The target is the type I restriction enzyme HindI endonuclease subunit-like C-terminal domain-containing protein from Eubacteriales.

Target sequence: MLPETKVHQSQMELTYEEKAFFDVLTADPEVIKSMESDILIKIAKELAKTIRDNLSHAWHEKAQTQAKMRKEIKRLLRKYDYPPNKSEKAIQQVLEQARLQCIYNKSLVAK

Starting antibody Fv, with each chain numbered sequentially: VH: EVKLQESGGGLVQPGGSLKLSCATSGFTFSSYYMYWVRQTPEKRLEWVAYIRAKSGNTYYPDTVKGRFTISRDNAKNTLYLQMSRLKSEDTAMYYCARQLKRGVLEYWGQGTTVTVSS VL: DIVLTQSPSSLSASLGDTITITCHASQNIEDYLSWYQQKPGNIPKLLIYKDGTLHTGVPSRFSGSGSGTGFTLTISSLQPEDIATYYCQQAYTSDITFGGGTKLEIK

Predicted structure:
Amino acid sequence: MLPETKVHQSQMELTYEEKAFFDVLTADPEVIKSMESDILIKIAKELAKTIRDNLSHAWHEKAQTQAKMRKEIKRLLRKYDYPPNKSEKAIQQVLEQARLQCIYNKSLVAK
Amino acid sequence: EVKLQESGGGLVQPGGSLKLSCATSGFTFSSYYMYWVRQTPEKRLEWVAYIRAKSGNTYYPDTVKGRFTISRDNAKNTLYLQMSRLKSEDTAMYYCARQLKRGVLEYWGQGTTVTVSS
Amino acid sequence: DIVLTQSPSSLSASLGDTITITCHASQNIEDYLSWYQQKPGNIPKLLIYKDGTLHTGVPSRFSGSGSGTGFTLTISSLQPEDIATYYCQQAYTSDITFGGGTKLEIK
């Protein structure tokens, strides 16, 4: 279908890391219904960049570093008008995804 | 200059149908989410629909879901509201509005009055 | 639905006064609250949106504050053109809702 085809084609423009964040952002169907796909792709790309930039600051497992990352993720979601009633869950899932990417693939941090 | 102009209101019997239009100019219509908001005779403001800019996905409160349909023609820069199975509580001034940010309504039209009475 | 309760429903004040209007949300809406002004016989006009941001062209004597469930619109140095009904509105959910309005009169 045209909407699913468009989302699929847009997802093919994403790196594996960006696609993982896109999948987190779109886990709740109400988000897909309320936001344009190209905006969700922009959020996913900026999340990947934001997380990479903050990983160089030793964010791993320290409460202060996690609080900073959480604030930056929330700021990003707010910038693009991500549904605020869905944001807390999305932030938690983005942080979990970022932790998994950091633990299992250190090469993402090198670049 | 942003301009929004509603039309198509009038007197209609309960159970009837009516289609409202909102002609727009002065901005790239296809880039903006658009809303219909009504004001009752008691002066209460109630949101009745919005439509996304590109995909055309639509949202409605339960009070009008299944009876009202918002649509847009981006080639004509025009927003529509098809109203069906009208009730007396649908009597209101109907405004179209352009979103500034999610749920924030920056520009409003002058309104068109819908009166549902037997 | 998120219910917004405005208080008072009407008030009367003198030119030059500072007045406050409150809006209470039935649940936490963070700072996703806007204020609209509707002068008699006119259409609603956006004054303030989320986190108290003043819309372009709105005089600085208007200010909005609050978060969570309690919000306040403050109008200082009340002017004759401030005669209007004021509405709060939340955008925390896609099902946006408005308060019942506060009618301001100048005596």
């Amino acid at each position: 279908m045209l909407p699913e085809t468009k989302v699929h084609q847009s997802q093919m423009e994403l790196t594996y890391e960006e696609k993982a964040f896109f999948d987190v952002l779109t886990a709740d169907p109400e988000v897909i219904k309320s936001m344009e796909s190209d905006i969700l792709i922009k959020i996913a790309k900026e999340l990947a960049k934001t997380i990479r930039d903050n990983l160089s600051h030793a964010w791993h497992e320290k409460a202060q570093t996690q609080a900073k990352m959480r604030k930056e993720i929330k700021r990003l979601l707010r910038k693009y008008d991500y549904p605020p009633n869905k944001s807390e869950k999305a932030i938690q899932q983005v942080l979990e995804q970022a932790r998994l990417q950091c633990i299992y693939n250190k090469s993402l941090v090198a670049k | 200059e942003v301009k929004l102009q509603e039309s198509g209101g009038g007197l209609v019997q309960p159970g009837g149908s009516l289609k409202l239009s909102c002609a727009t100019s002065g901005f790239t219509f296809s880039s903006y989410y658009m809303y219909w908001v009504r004001q009752t005779p008691e002066k209460r403001l109630e949101w009745v629909a919005y439509i996304r800019a590109k995909s055309g996905n639509t949202y409605y409160p339960d009070t009008v879901k299944g009876r009202f349909t918002i649509s847009r023609d981006n080639a004509k820069n025009t927003l529509y509201l098809q109203m069906s199975r009208l009730k007396s509580e649908d009597t209101a001034m109907y405004y179209c509005a352009r979103q500034l940010k999610r749920g924030v309504l920056e520009y409003w039209g002058q309104g068109t009055t819908v009166t549902v009475s037997s | 639905d998120i219910v917004l309760t405005q208080s008072p429903s009407s008030l009367s004040a003198s030119l030059g006064d500072t007045i406050t209007i409150t809006c209470h949300a039935s649940q936490n809406i963070e700072d996703y609250l806007s204020w609209y002004q509707q002068k008699p016989g006119n259409i609603p006009k956006l004054l303030i949106y989320k986190d108290g941001t003043l819309h372009t062209g709105v005089p600085s004597r208007f200010s909005g504050s609050g978060s969570g469930t309690g919000f306040t619109l403050t109008i200082s140095s009340l002017q004759p053109e401030d005669i209007a009904t004021y509405y709060c509105q939340q955008a925390y959910t896609s099902d946006i809702t408005f308060g019942g309005g506060t009618k301001l009169e100048i005596k």

All structures and binding effects here come from a computational model, and none is measured.

## Step 1: Heavy 52 and light 92

What does heavy p.Arg52Gly + light p.Tyr92Arg do? Heavy Arg52 forms a salt bridge with target Glu36 and hydrogen bonds to the target backbone at Ile32, Lys33 and Met35. Light Tyr92 rests on target Pro84 and Asn85.

Predicted binding is sharply reduced, so the starting design remains the incumbent, the best so far. The model finds no reliable pose. Glycine probably leaves a gap, but either substitution could be responsible.

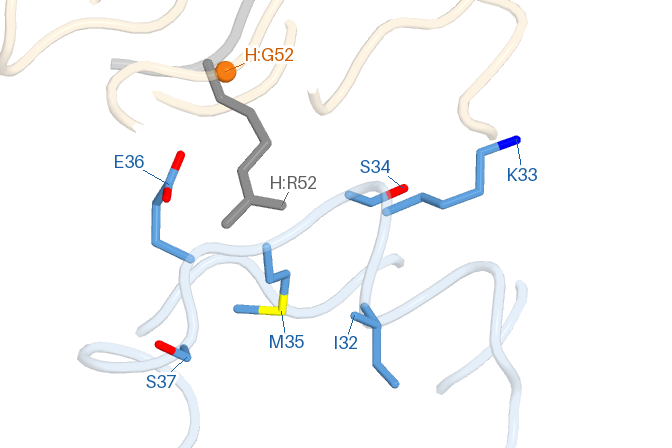
Heavy p.Arg52Gly beside target Ile32 to Ser37, with the old side chain gray, the new residue orange and the target blue. These views use one predicted model apiece and draw its polar contacts as dashes; the description keeps to bonds found in a majority of the models.

## Step 2: Light 31

How does light p.Asp31Trp fare, replacing an aspartate paired with target Arg78?

The calculation disfavors it. No dependable structure emerges, so it is only a guess that the bulky indole fits poorly.

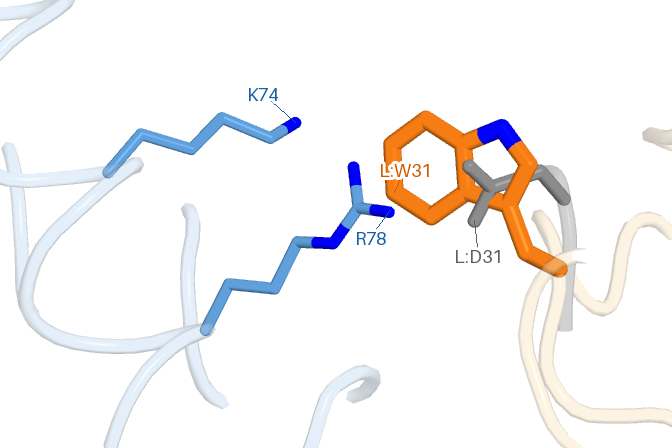
Light p.Asp31Trp near target Lys74 and Arg78.

## Step 3: Heavy 52 and 102

Can rings replace two arginines in heavy p.Arg52His + heavy p.Arg102Tyr? The first arginine grips the target from Ile32 to Glu36, and the second lies against target Asp81, Pro83 and Pro84.

Predicted affinity is lower. The binder's placement is uncertain, and neither substitution can be singled out.

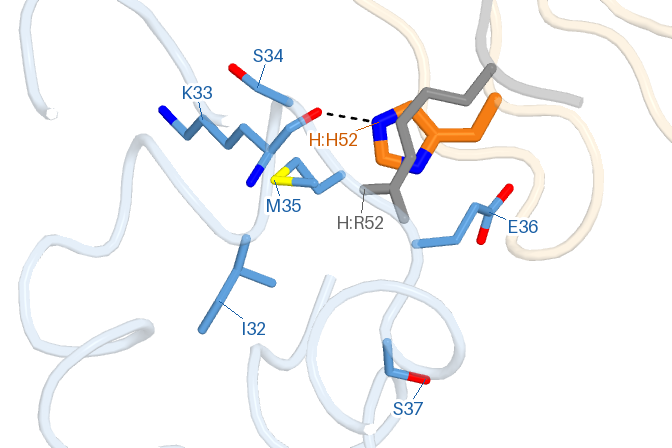
Heavy p.Arg52His beside target Ile32 to Ser37.

## Step 4: Heavy 59

What happens when heavy p.Tyr59Phe removes a hydroxyl? The tyrosine hydrogen bonds to target Glu30 and leans on target Lys33.

Predicted binding is greatly improved, making this the incumbent. Phenylalanine gives up the hydrogen bond but touches both target Lys33 and Ser34. Without its hydroxyl, the ring may settle more snugly against this helix.

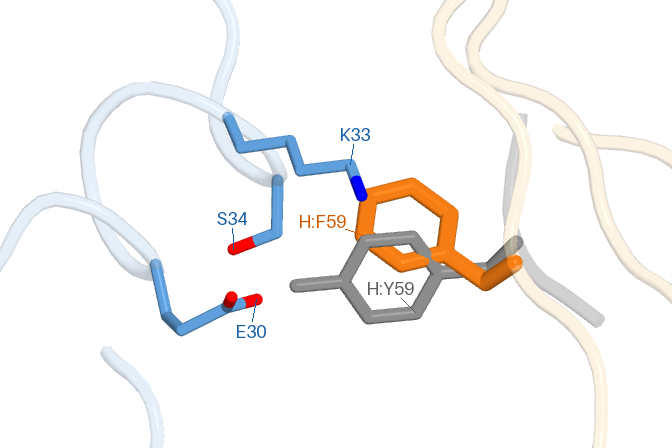
Heavy p.Tyr59Phe with target Glu30, Lys33 and Ser34.

## Step 5: Light 91

Light Ala91 only grazes target Pro84. What does the much larger side chain of light p.Ala91Trp bring?

It is predicted to destabilize the complex severely. Tryptophan makes the same marginal contact, which does not explain the loss. It may crowd the antibody's own loops.

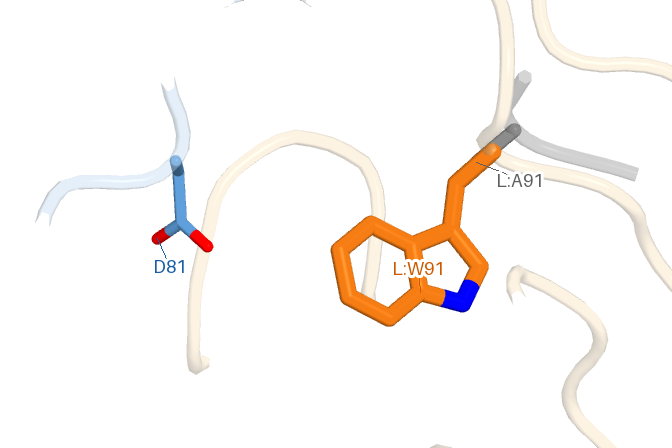
Light p.Ala91Trp near target Asp81.

## Step 6: Heavy 59

Does heavy p.Phe59Leu suit the spot where phenylalanine covers target Lys33 and Ser34?

Predicted binding is reduced. Leucine reaches only target Lys33. Heavy Tyr33 and Asn57 lose hydrogen bonds to the target backbone while heavy Tyr50 gains one, suggesting that the branched side chain unsettles the local fit.

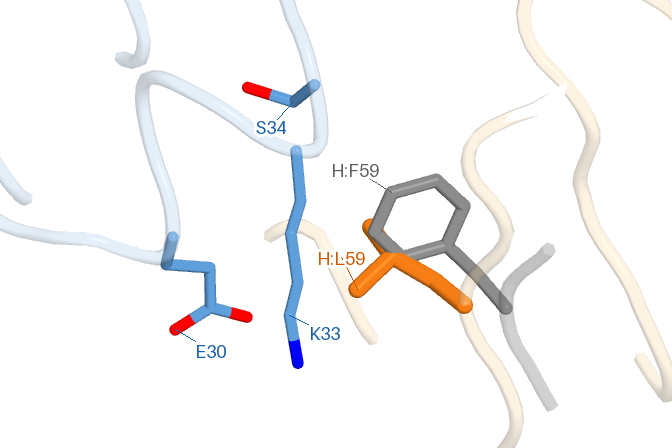
Heavy p.Phe59Leu with target Glu30, Lys33 and Ser34.

## Step 7: Heavy 52 and 101

What comes of heavy p.Arg52Leu + heavy p.Lys101Arg? Heavy Arg52 bonds to the target backbone and pairs with target Glu36, while heavy Lys101 scarcely reaches target Asp81.

The pair is favored by the calculation and joins the incumbent. Leucine gives up those polar bonds but nestles against target Ser34, Met35 and Glu36. The new arginine forms a salt bridge with target Asp81 and bonds to the target backbone at Arg78 and Lys79. Its broad guanidinium group may repay the bonds lost, though the two effects cannot be separated.

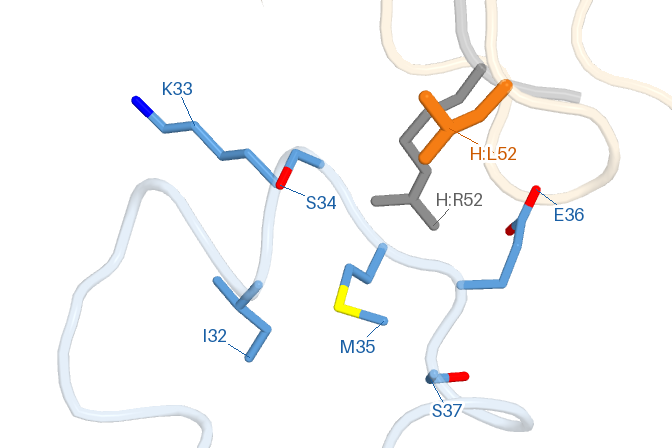
Heavy p.Arg52Leu beside target Ile32 to Ser37.

## Step 8: Heavy 33 and light 31

Heavy Tyr33 sits against target Glu36, and light Asp31 pairs with target Arg78. How does the complex take heavy p.Tyr33Phe + light p.Asp31Arg?

Predicted binding is essentially unchanged, and the incumbent stays. Phenylalanine keeps the packing, while arginine finds no lasting partner. The lost salt bridge looks dispensable, unless the substitutions offset each other.

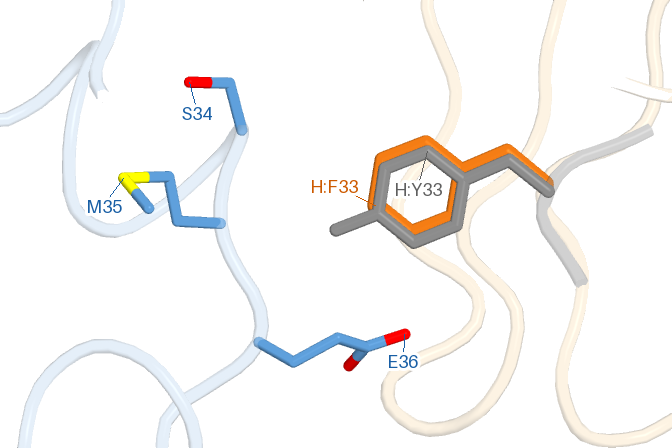
Heavy p.Tyr33Phe with target Ser34, Met35 and Glu36.

## Step 9: Heavy 59 and 102

What about heavy p.Phe59Gln + heavy p.Arg102His? The phenylalanine covers target Lys33 and Ser34, and the arginine meets target Asp81, Pro83 and Pro84.

Predicted affinity is about the same, so neither is kept. Glutamine touches target Lys33 and bonds to target Glu30. Histidine retains the backbone bond to target Asp81 but misses target Pro83. New hydrogen bonds from heavy Tyr33 and Tyr50 may compensate for the lost contacts.

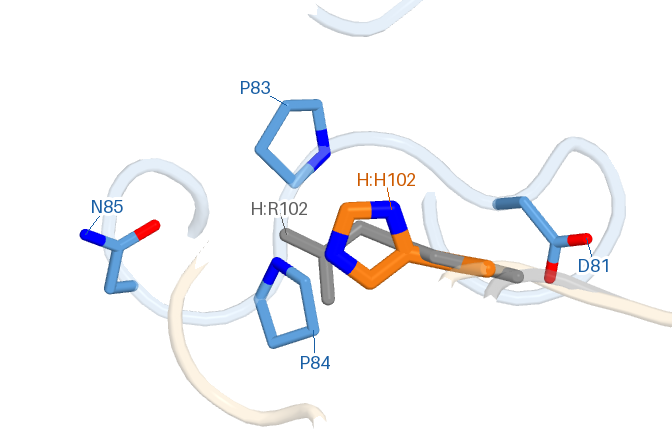
Heavy p.Arg102His with target Asp81, Pro83, Pro84 and Asn85.

## Step 10: Heavy 31

Does heavy p.Ser31Asp matter, given that the serine has no persistent contact with the target?

The calculation shows no real preference, and serine stays. Aspartate also makes no lasting contact, so its charge is probably too distant to count.

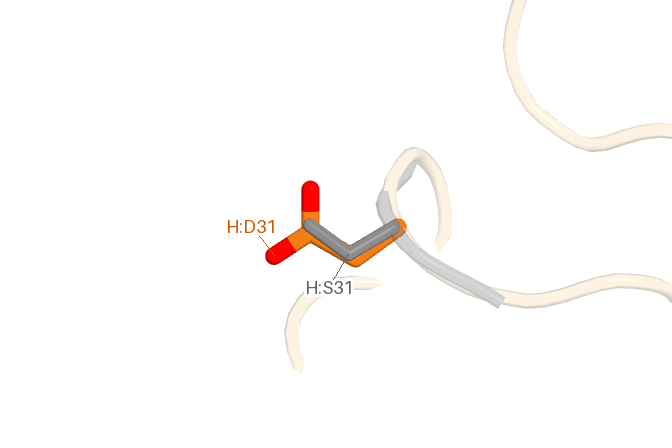
Heavy p.Ser31Asp, with no target residue close enough to draw.

## Step 11: Heavy 52

Heavy Leu52 lies against target Ser34, Met35 and Glu36. What does heavy p.Leu52Tyr change?

Predicted affinity is far lower. Yet tyrosine adds contact with target Lys33 and bonds to the target backbone at Ser34 and Met35. Heavy Phe59 loses touch with target Ser34, hinting that the large ring gains its contacts at a neighbor's expense.

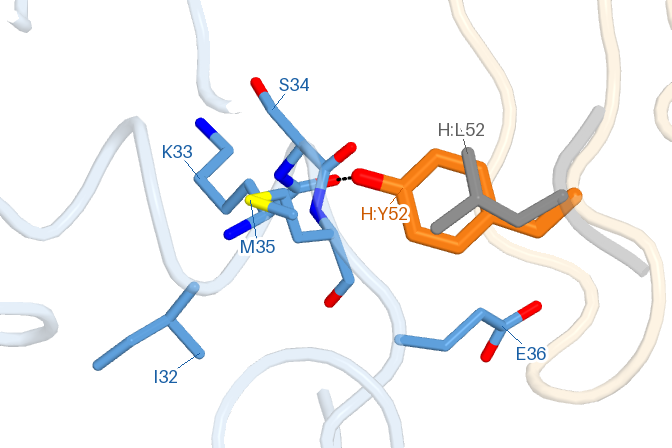
Heavy p.Leu52Tyr beside target Ile32 to Glu36.

## Step 12: Heavy 50

What follows when heavy p.Tyr50Asn shrinks a residue that just brushes target Ser34?

Predicted binding holds about level, leaving the incumbent in place. Asparagine does not engage the target, and the tyrosine apparently has little to lose.

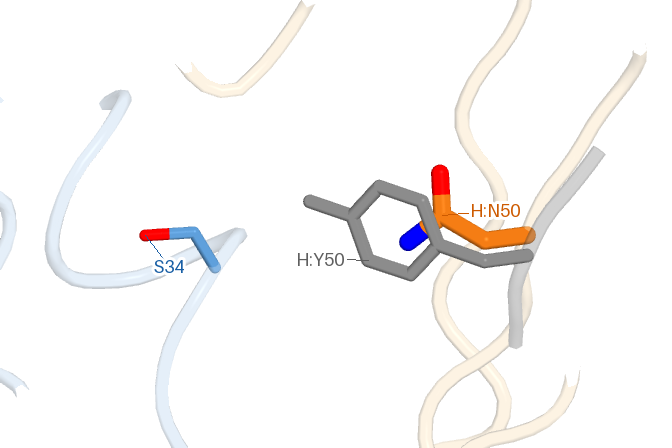
Heavy p.Tyr50Asn near target Ser34.

## Step 13: Heavy 50

And if heavy p.Tyr50Trp enlarges that same tyrosine at the edge of target Ser34?

This is predicted to stabilize the complex, and it becomes the incumbent. The indole rests against target Ser34, probably filling space that tyrosine leaves open. The backbone of heavy Thr58 also gains a bond to target Lys33, and light Thr93 meets target Asn85.

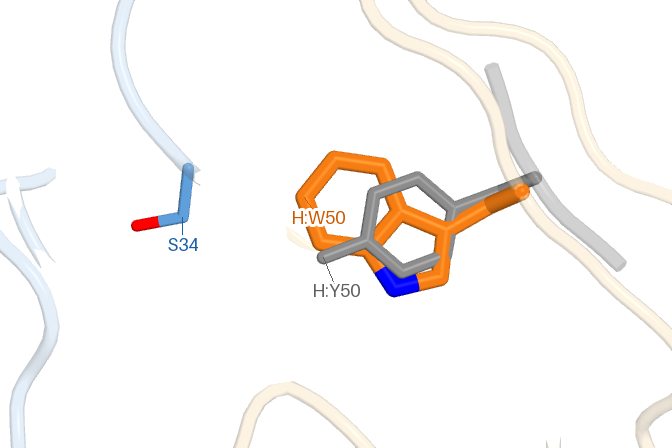
Heavy p.Tyr50Trp near target Ser34.

## Step 14: Heavy 52

How does heavy p.Leu52Ser behave where leucine spans target Ser34 to Glu36?

It is strongly disfavored by the calculation. Serine hardly reaches target Glu36, and heavy Thr58 loses its bond to target Lys33. A small polar side chain seems to leave this site underfilled.

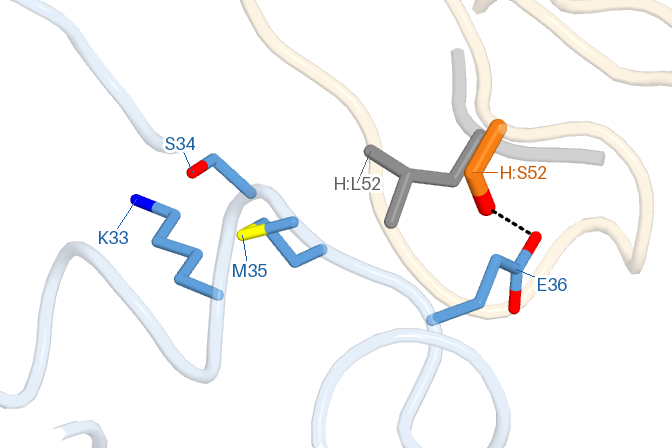
Heavy p.Leu52Ser beside target Lys33 to Glu36.

## Step 15: Heavy 54

Heavy Lys54 pairs with target Asp38 and bonds through its backbone to target Glu36. Does heavy p.Lys54Arg make a difference?

Predicted affinity barely moves, and lysine is retained. Arginine makes the same contacts, so either positive side chain appears to serve.

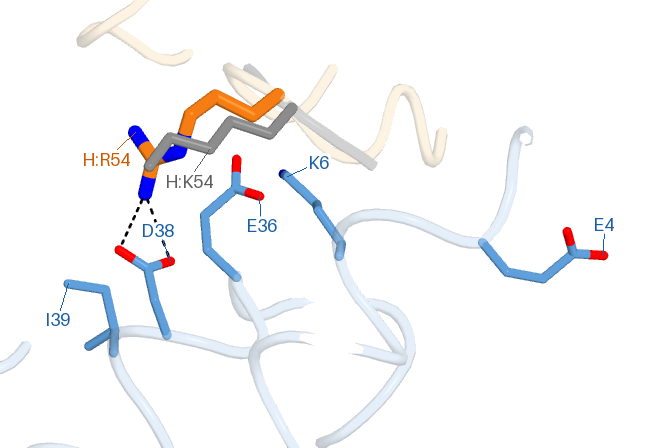
Heavy p.Lys54Arg with target Glu36, Asp38 and Ile39.

## Step 16: Heavy 57

What is the effect of heavy p.Asn57Ile, where asparagine touches target Lys33 and hydrogen bonds to its backbone?

Predicted binding is greatly reduced. Isoleucine keeps the touch, but its side chain cannot hydrogen bond. Heavy Trp50, Thr58 and Phe59 also lose contacts, so the amide likely anchors this part of the loop.

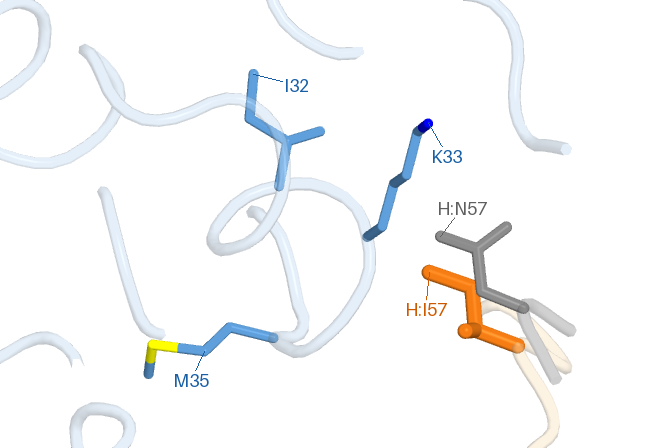
Heavy p.Asn57Ile with target Ile32, Lys33 and Met35.

## Step 17: Light 32

Light Tyr32 hydrogen bonds to target Arg78 and rests on target Pro84. Where does light p.Tyr32Phe lead?

Predicted binding is effectively unchanged, so tyrosine stays. Phenylalanine lies against both target residues, and light Glu30 gains a salt bridge to target Arg78, which may make up for the missing hydroxyl.

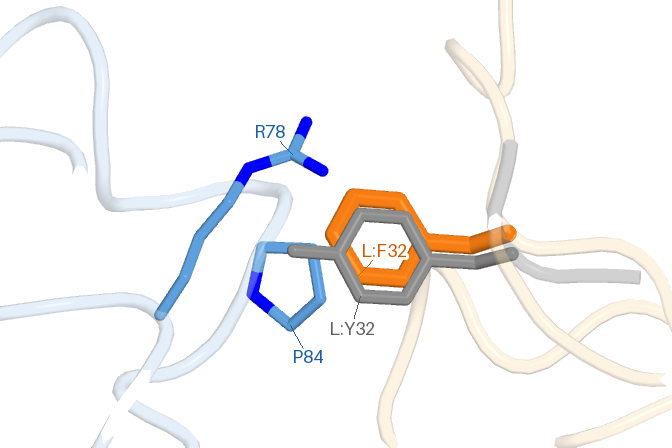
Light p.Tyr32Phe with target Arg78 and Pro84.

## What the predictions favor

The best design is that of step 13, with far higher predicted affinity than the start and a confidently modeled interface. Its heavy chain carries p.Tyr50Trp + p.Arg52Leu + p.Tyr59Phe + p.Lys101Arg.

Final sequence: VH: EVKLQESGGGLVQPGGSLKLSCATSGFTFSSYYMYWVRQTPEKRLEWVAWILAKSGNTFYPDTVKGRFTISRDNAKNTLYLQMSRLKSEDTAMYYCARQLRRGVLEYWGQGTTVTVSS VL: DIVLTQSPSSLSASLGDTITITCHASQNIEDYLSWYQQKPGNIPKLLIYKDGTLHTGVPSRFSGSGSGTGFTLTISSLQPEDIATYYCQQAYTSDITFGGGTKLEIK

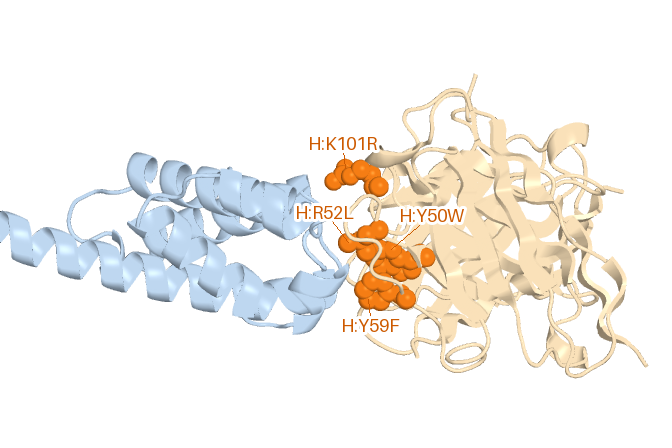
The final complex, with the target pale blue, the binder pale orange and the substituted side chains as orange spheres.

Around target Lys33 to Glu36, the predictions favor closely fitted hydrophobic side chains: tryptophan at heavy 50, leucine at heavy 52 and phenylalanine at heavy 59, although glutamine is tolerated at heavy 59 in one pairing. They also favor an asparagine at heavy 57 that bonds to the target backbone, and accept lysine or arginine at heavy 54, facing target Asp38.

Around target Arg78 to Asn85, the favored design pairs heavy Arg101 with target Asp81, a substitution tested only alongside heavy Leu52. Heavy Arg102 sits against target Asp81 and Pro83, while the rings of light Tyr32 and Tyr92 cover target Pro84.

The calculations argue against a tiny residue or a large ring at heavy 52, isoleucine at heavy 57, leucine or tyrosine at heavy 59, and tryptophan at light 31 or 91. On this surface, extra hydrogen bonds are not expected to rescue a side chain that fits poorly.